The target is a pyridoxamine 5'-phosphate oxidase family protein from a Chloroflexota bacterium. Its site combines a largely hydrophobic pocket, a neighbouring helix and a cluster of arginines.

Target sequence: MTEEALGPLSPAELDEFLGRPLLLKLACLRPDGWPYVVPLWFAWHEHKLYVVGRQRAVWIDYIRREPRVGVLIDEEARSHRRVQMTATAALVEGPVVRAQGSPRWHDLDKLLVARYMADEHGRAYRQETADRPRFLVELTPIQITTWRGGGWHHRYVTTENAVPPPTSVISTHSS

Starting minibinder, 81 residues: MDFEELIRLIEEGTEESRRAFRRLFFRAMDDIEYMIDRAEEEGDEELYEEAMEMLERLMEAYNAYREKFGDDPYLLYYTYY

Predicted structure:
């Protein structure tokens, strides 16, 4: 009995997937042009991604200089869901310490806390580092490509129940 | 970086000293990362090596802390937040 369709996620399935406590892999550019990839915690809110970076994190400087970024969010579950994006990064708040955050900052911080830092250790960490300045980074998707299911990209198989592939180095659009 | 203070706080082992260790550790990590960033931007190999030696000593202290107390997830939070 088939319970889930292979291929792209519906909008509702995308929202459900991005509500899970996964890692966002952010791809950005160093000043010398080499790629840089950093794993981040994230919140999906009003069809944008939000990540937090400490003021001294090097990738904050990279995205300030070149705001075009790549995003990968995926899972290790049997469904093999994955979401790839091109996006524009913006430092929409900061640098601020926690006490200075706007209502938006605090609302998004609550989402991150609930997802990743709900235990006593997370609480202690947040209290003990509340004086470290942070940026709230908004990633606005330009293109989103999604997929559910294992199997080969259509380029390696000839006739399966193929759907549009992720936009990546392996993405040749299939019919 | 006050490595001796980090070790003293581990040896003391009270809830208060463990909290002080974490505060000192996270501040030291942030300062070392800043040093590394500066060294790379300026091509300062000597500063880079100094920062890496400090990082090695800091991580030795953190591993000693983890071994004694079993408090492991804190560096994870520092990584992502």
């Amino acid at each position: 009995m088939t319970e889930e369709a292979l291929g792209p996620l519906s909008p509702a399935e995308l929202d459900e997937f991005l509500g899970r406590p996964l890692l966002l892999k952010l791809a950005c550019l160093r000043p010398d042009g080499w790629p840089y990839v950093v794993p981040l915690w994230f919140a999906w809110h009003e069809h944008k991604l939000y990540v937090v970076g400490r003021q001294r994190a090097v990738w904050i400087d990279y995205i300030r200089r070149e705001p075009r970024v790549g995003v990968l969010i995926d899972e290790e579950a049997r469904s093999h869901r994955r979401v790839q994006m091109t996006a524009t990064a913006a430092l929409v708040e900061g640098p601020v310490v926690r006490a200075q955050g706007s209502p938006r900052w605090h609302d998004l911080d609550k989402l991150l806390v609930a997802r990743y830092m709900a235990d006593e250790h997370g609480r202690a960490y947040r209290q003990e580092t509340a004086d470290r300045p942070r940026f709230l980074v908004e990633l606005t998707p330009i293109q989103i490509t999604t997929w559910r299911g294992g199997g080969w990209h259509h380029r390696y198989v000839t006739t399966e129940n193929a759907v549009p592939p992720p936009t990546s180095v392996i993405s040749t659009h299939s019919s | 970086m006050d490595f001796e203070e980090l070790i003293r706080l581990i040896e003391e082992g009270t809830e208060e000293s463990r909290r002080a260790f974490r505060r000192l550790f996270f501040r030291a990590m942030d300062d070392i990362e800043y040093m590394i960033d500066r060294a790379e931007e300026e091509g300062d190999e000597e500063l880079y090596e100094e920062a890496m030696e400090m990082l090695e000593r800091l991580m030795e202290a953190y591993n000693a802390y983890r071994e004694k107390f079993g408090d492991d997830p804190y560096l994870l939070y520092y990584t992502y937040y």

Initially, the binder's second helix sets R23 and F26 against target E128 and Y125, while D30, E33 and Y34 meet the cluster of target R54, R56 and R132. The binder's tail wraps around target W41, with Y81 in the pocket.

All structures and binding effects here are computed estimates, with no experimental test behind them. Each round modifies the baseline, the best design so far. Residues are the binder's unless marked as the target's.

## Round 1

Does the R23K, R27I, Y80I variant lose or gain affinity?

Result: It loses predicted affinity and is dropped. In the baseline, R23 meets target E128, R27 grazes target R132, and Y80 rests against target L23, P39 and W41. Isoleucine may cover that hydrophobic patch less well, but the variant has no reliable pose and the substitutions cannot be separated.

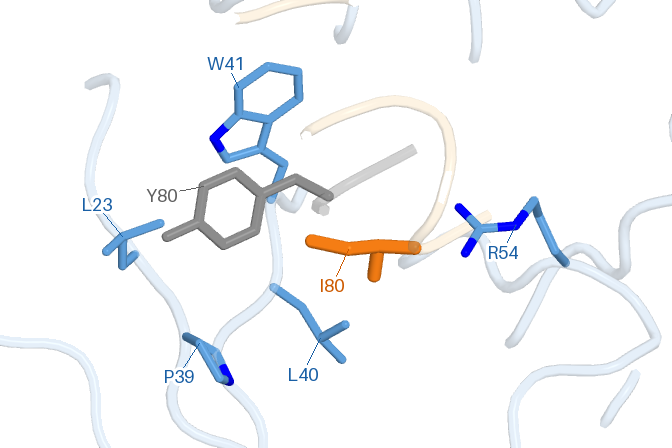
Y80I overlaid on the baseline pose, with the old side chain gray, the new one orange and target residues, including L23, P39 and W41, blue. Each close-up shows one of several predicted models, with close polar atoms joined by dashes; the text counts only contacts that most of the models share.

## Round 2

Do R27S and Y74K make a better or a worse binder?

Result: A worse one is predicted, so the baseline stays. No dependable pose emerges. R27 only brushes target R132, whereas Y74 packs against and hydrogen-bonds to target H121, so losing the tyrosine may matter more.

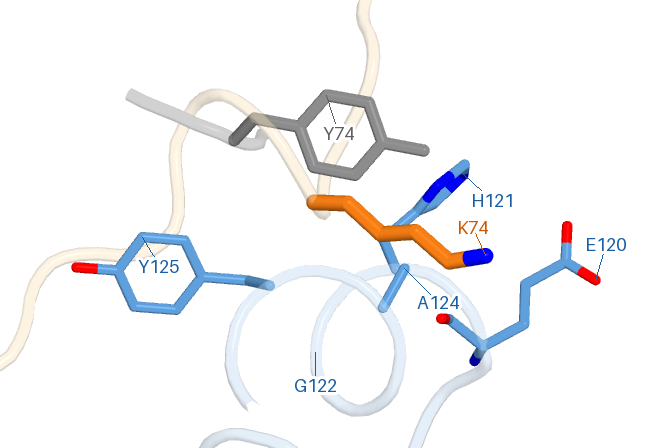
Y74K overlaid on the baseline pose near target H121 and Y125.

## Round 3

Is binding increased, decreased or unchanged by Y78G?

Result: Predicted binding is increased, and Y78G is kept. Packing against target Y125 gives way to a backbone hydrogen bond with it. Y74 gains contacts with target W41 and Y116, while Y77 loses target M117 and D119. Removing the rigid ring may let the tail settle differently.

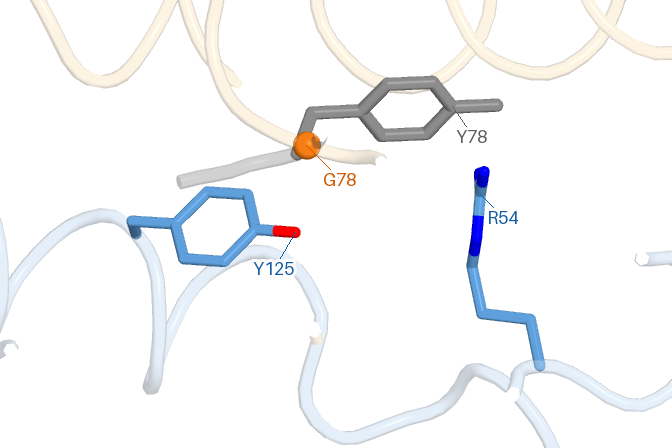
Y78G beside target R54 and Y125.

## Round 4

Do F26Y, P73E, Y77Q and Y81H do anything to binding?

Result: Yes, they greatly strengthen predicted binding, and all are kept. Like the tyrosine before it, H81 hydrogen-bonds to target D109, but its side chain also bonds to target Y125 and R134. Histidine's compact ring can both donate and accept, which may suit these polar partners. Y26 retains the phenylalanine's contacts, Q77 touches lightly and E73 makes no lasting contact. No substitution can be credited alone.

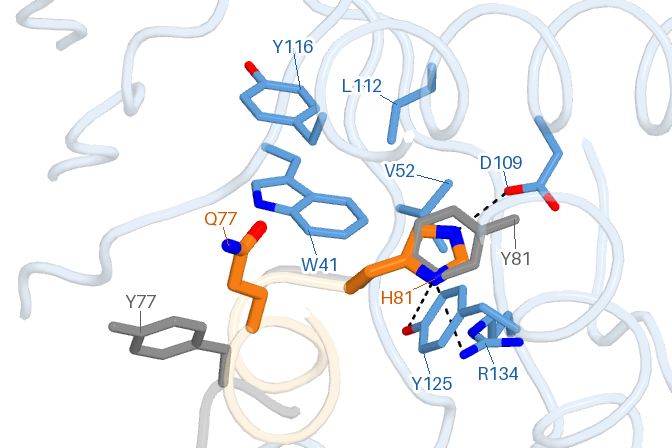
Y81H and Y77Q among target W41, D109, Y116, Y125 and R134.

## Round 5

Is the R23E, D30W, E33F variant worse at binding than the baseline?

Result: Yes, far worse in the model, and it is discarded without a reliable pose. D30 and E33 form salt bridges with target R54, and D30 also with target R56. Aromatic replacements cannot supply that charge, while E23 may repel target E128.

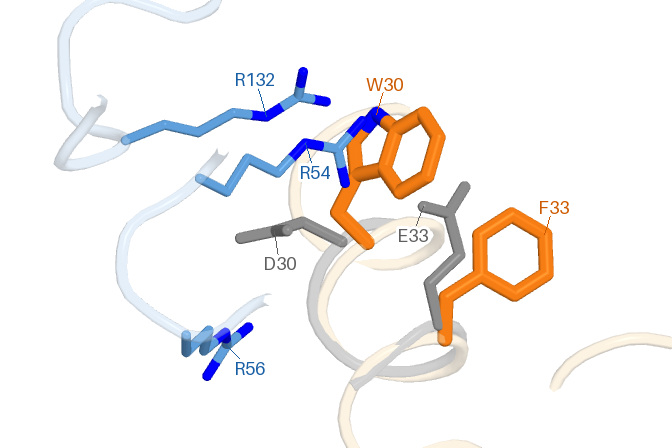
D30W and E33F overlaid on the baseline pose near target R54, R56 and R132.

## Round 6

Does R23D alone lose or gain affinity?

Result: It loses a great deal of predicted affinity and is dropped. R23 lies against target E128, whereas the aspartate variant cannot be placed reliably. Repulsion between neighbouring acids is a plausible cause.

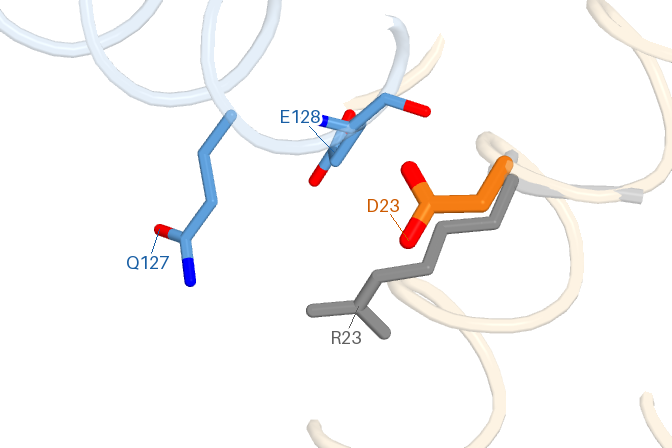
R23D overlaid on the baseline pose near target Q127 and E128.

## Round 7

Do R19Y and E41R turn this into a better or a worse binder?

Result: A far worse one is predicted, and the baseline stands. R19 only skims target E128, as E41 does target V58 and Y62. Such light contacts do not explain why the variant lacks a convincing pose.

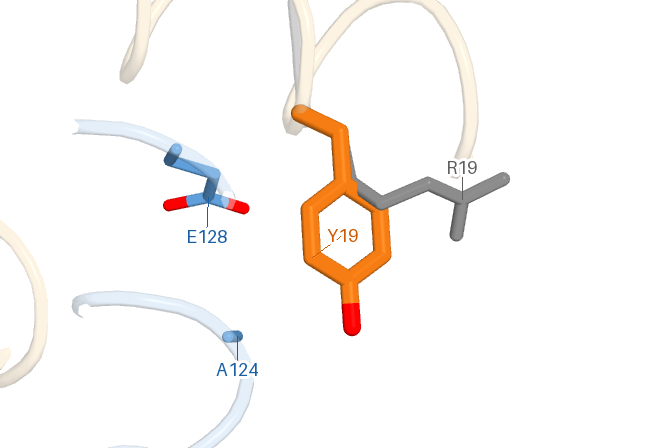
R19Y overlaid on the baseline pose near target A124 and E128.

## Round 8

Do G78F, Y80F and H81Y leave binding increased, decreased or unchanged?

Result: Predicted binding is sharply decreased, and none is kept. F78 loses glycine's backbone hydrogen bond to target R54. F80 packs as before but loses the backbone pairing with target W41. Y81 still bonds to target D109, yet lacks histidine's side-chain bonds to target Y125 and R134. Packing alone seems insufficient for this tail.

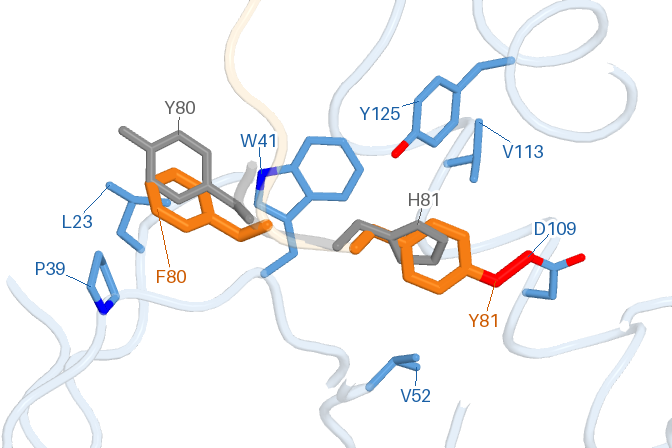
H81Y and Y80F among target P39, W41, D109 and Y125.

## Round 9

Does Y26A affect binding at all?

Result: Yes, it greatly weakens predicted binding and is discarded. Y26 spans target Y125, E128 and T129. Alanine is probably too small to cover this helical surface, and its variant finds no clear pose.

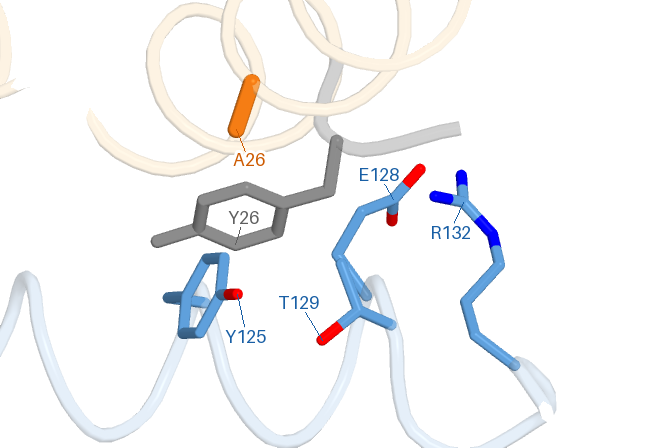
Y26A beside target Y125, E128, T129 and R132.

## Round 10

Is the R19H, G78M variant worse at binding than the baseline?

Result: No, it is predicted to be better and becomes the baseline. H19 turns a glancing contact with target E128 into a hydrogen bond. M78 merely brushes target W41, but T79 takes over the backbone bond to target R54 and engages target W41 and Y125. Either substitution could be responsible.

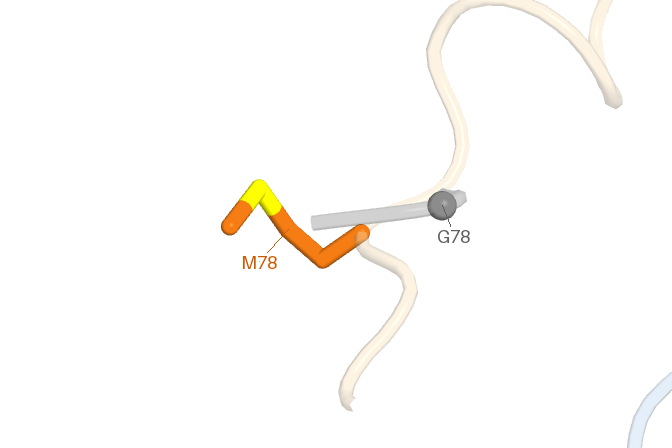
G78M, with the earlier binder overlaid on the new pose.

## Round 11

Is affinity lost or gained with Y26V, Q77Y and T79W?

Result: Much predicted affinity is lost, so the baseline stays. The pose shifts, and V26 no longer reaches target Y125 or E128. Y77 gives up glutamine's hydrogen bond to the target Y116 backbone, and W79 loses threonine's bonds to target R54 and Y125. The tail may have too little room for these rings.

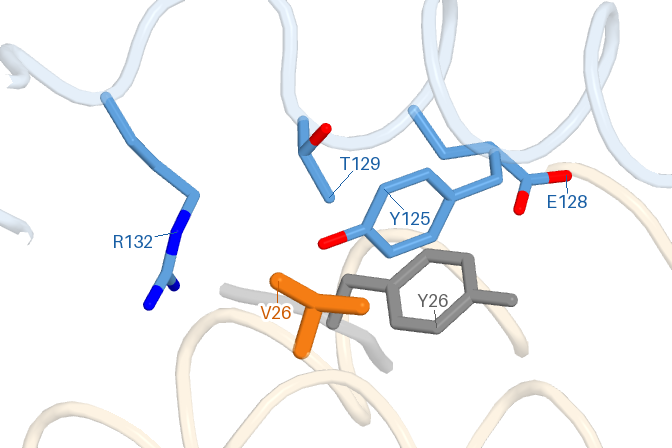
Y26V beside target Y125, E128, T129 and R132.

## Round 12

Is the binder better or worse with E33A, Q77N and Y80L?

Result: Far worse by prediction, with no trustworthy pose, and the variant is dropped. Alanine cannot preserve the salt bridge to target R54, asparagine may fall short of target Y116, and leucine may fit less well against target P39 and W41. Their separate costs are unknown.

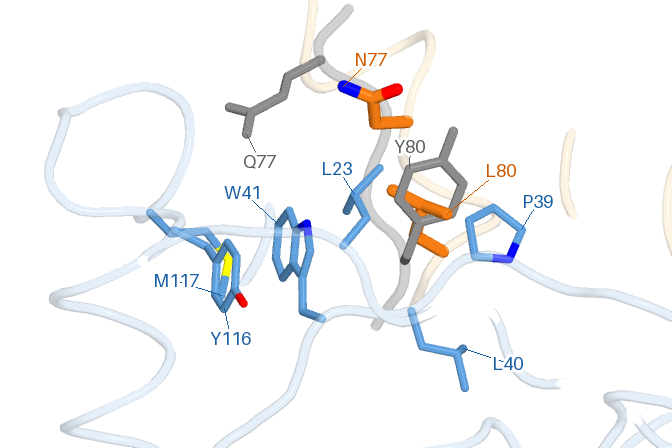
Y80L and Q77N near target P39, W41, Y116 and M117.

## Round 13

Is binding increased, decreased or unchanged with Y34H and H81F?

Result: It is greatly decreased in the model, and neither is kept. The pose is uncertain, but phenylalanine cannot reproduce H81's side-chain hydrogen bonds to target D109, Y125 and R134. H34 also offers target R56 a smaller ring to lean on.

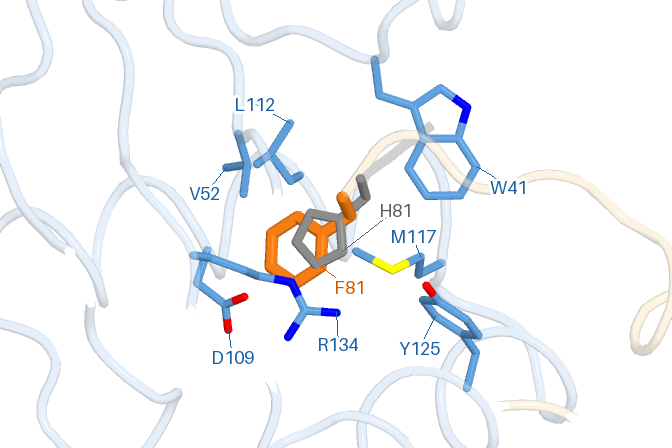
H81F among target W41, D109, Y125 and R134.

## Round 14

Does Y26F do anything to binding?

Result: Yes, it severely weakens predicted binding, so Y26 stays. Without the hydroxyl, the ring retains target T129 but loses target Y125, E128 and R132. The hydroxyl has no modelled hydrogen bond to the target, so it may instead help position the ring.

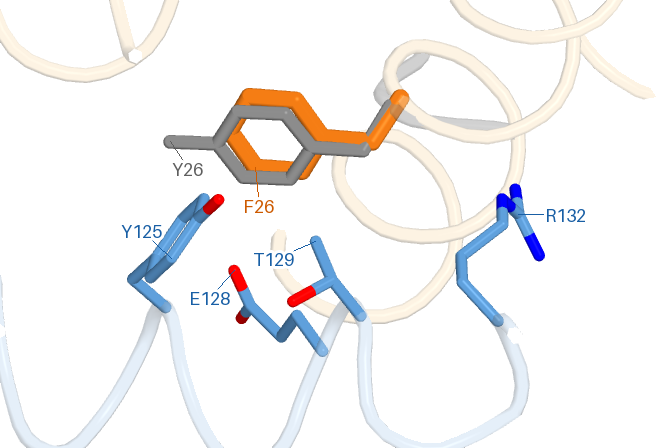
Y26F beside target Y125, E128, T129 and R132.

## Round 15

Does the Y34W variant bind worse than the baseline?

Result: Yes, far worse by prediction, and it is discarded. Y34 rests against target R56, and the tryptophan variant has no dependable pose. Tryptophan generally pairs well with arginine, so shape may be the obstacle.

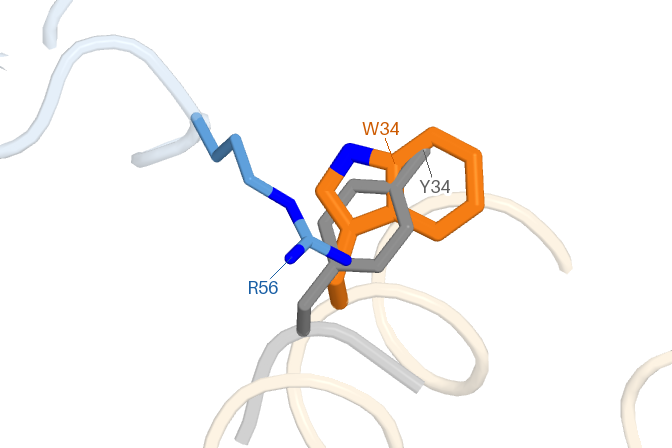
Y34W beside target R56.

## Round 16

Does the R22Q, T79D variant lose or gain affinity?

Result: It suffers a large predicted loss and is dropped, its pose unresolved. Glutamine cannot maintain R22's salt bridge to target E128. T79 nestles against target W41 and Y125, where burying an aspartate may be costly.

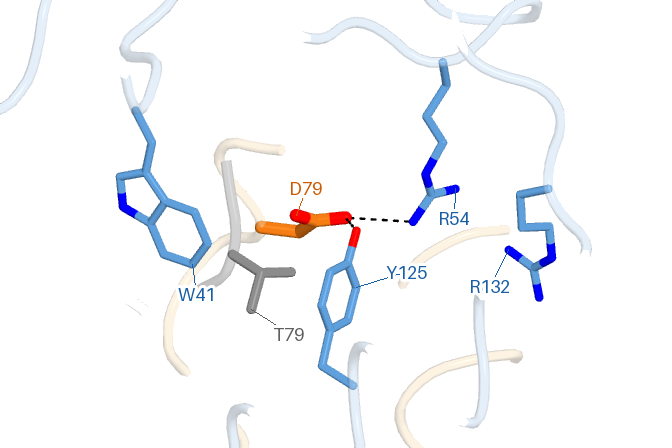
T79D among target W41, R54, Y125 and R132.

## Round 17

Do L6M, R23K and Y26W make a better or a worse binder?

Result: A better one is predicted, and all are kept. K23 preserves the positive charge beside target E128. W26 holds target Y125 and T129 but releases target E128 and R132, while Y74 gains packing and a hydrogen bond with target A124. M6, like leucine, makes no lasting target contact. The broader ring may help, though its effect is not isolated.

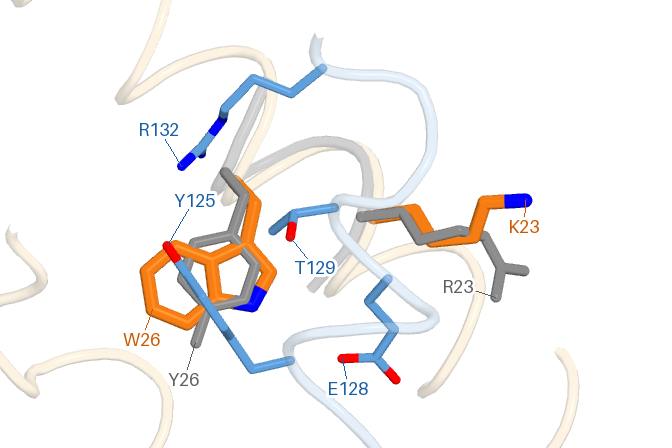
Y26W and R23K beside target Y125, E128 and T129.

## Round 18

Do D31G, Y34R, E41H and H81F leave binding increased, decreased or unchanged?

Result: Predicted binding is greatly decreased, and the baseline stands. No reliable pose emerges. G31 forfeits a salt bridge to target R56, which R34 may repel. E41's hydrogen bond to target Y62 is put at risk, and F81 lacks histidine's polar atoms. Any of these could contribute.

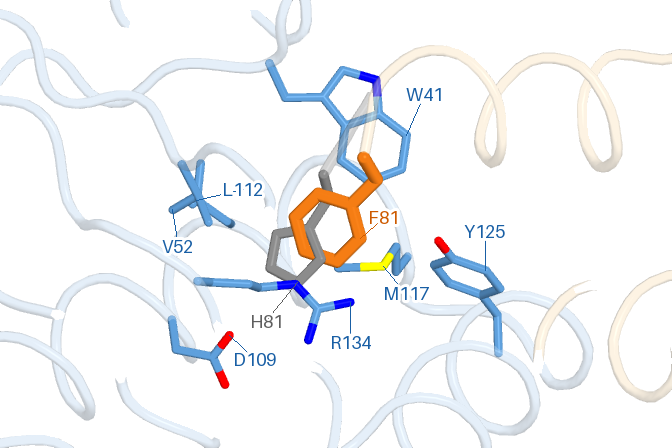
H81F among target V52, D109, Y125 and R134.

## What the target wants

The best design comes from round 17 and is predicted to bind far better than the start. It carries L6M, R19H, R23K, F26W, P73E, Y77Q, Y78M and Y81H.

Final sequence: MDFEEMIRLIEEGTEESRHAFRKLFWRAMDDIEYMIDRAEEEGDEELYEEAMEMLERLMEAYNAYREKFGDDEYLLQMTYH

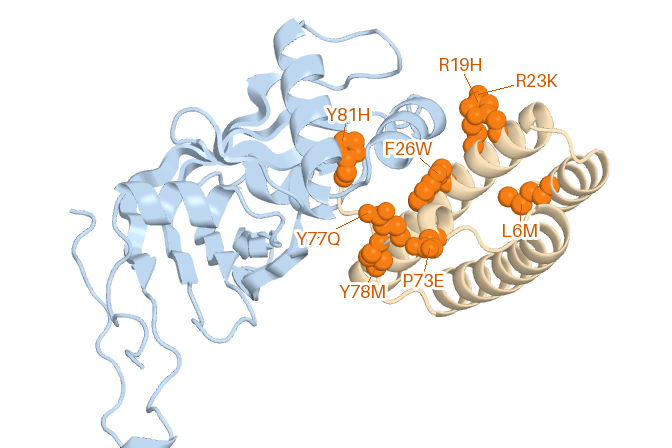
The final complex, with the target pale blue, the binder pale orange and side chains that differ from the start as orange spheres.

Along the binder's helix, the predictions favor tyrosine or tryptophan at 26 against target Y125 and T129. Around target E128, they favor positive charges at 22 and 23, with histidine at 19. Acids at 30, 31 and 33, together with Y34, complement the target's arginines.

In the tail, they favor H81 for hydrogen bonding within the pocket, Y80 on the hydrophobic patch, and neutral, polar Q77 and T79, supported by Y74. These preferences are less certain because they come from combined substitutions.

The clearest things to avoid, each predicted to be very costly alone, are aspartate at 23, alanine or phenylalanine at 26, and tryptophan at 34. Combined substitutions also argue against removing the helix's acids, adding rings at 77 to 79, or replacing H81 with phenylalanine or tyrosine.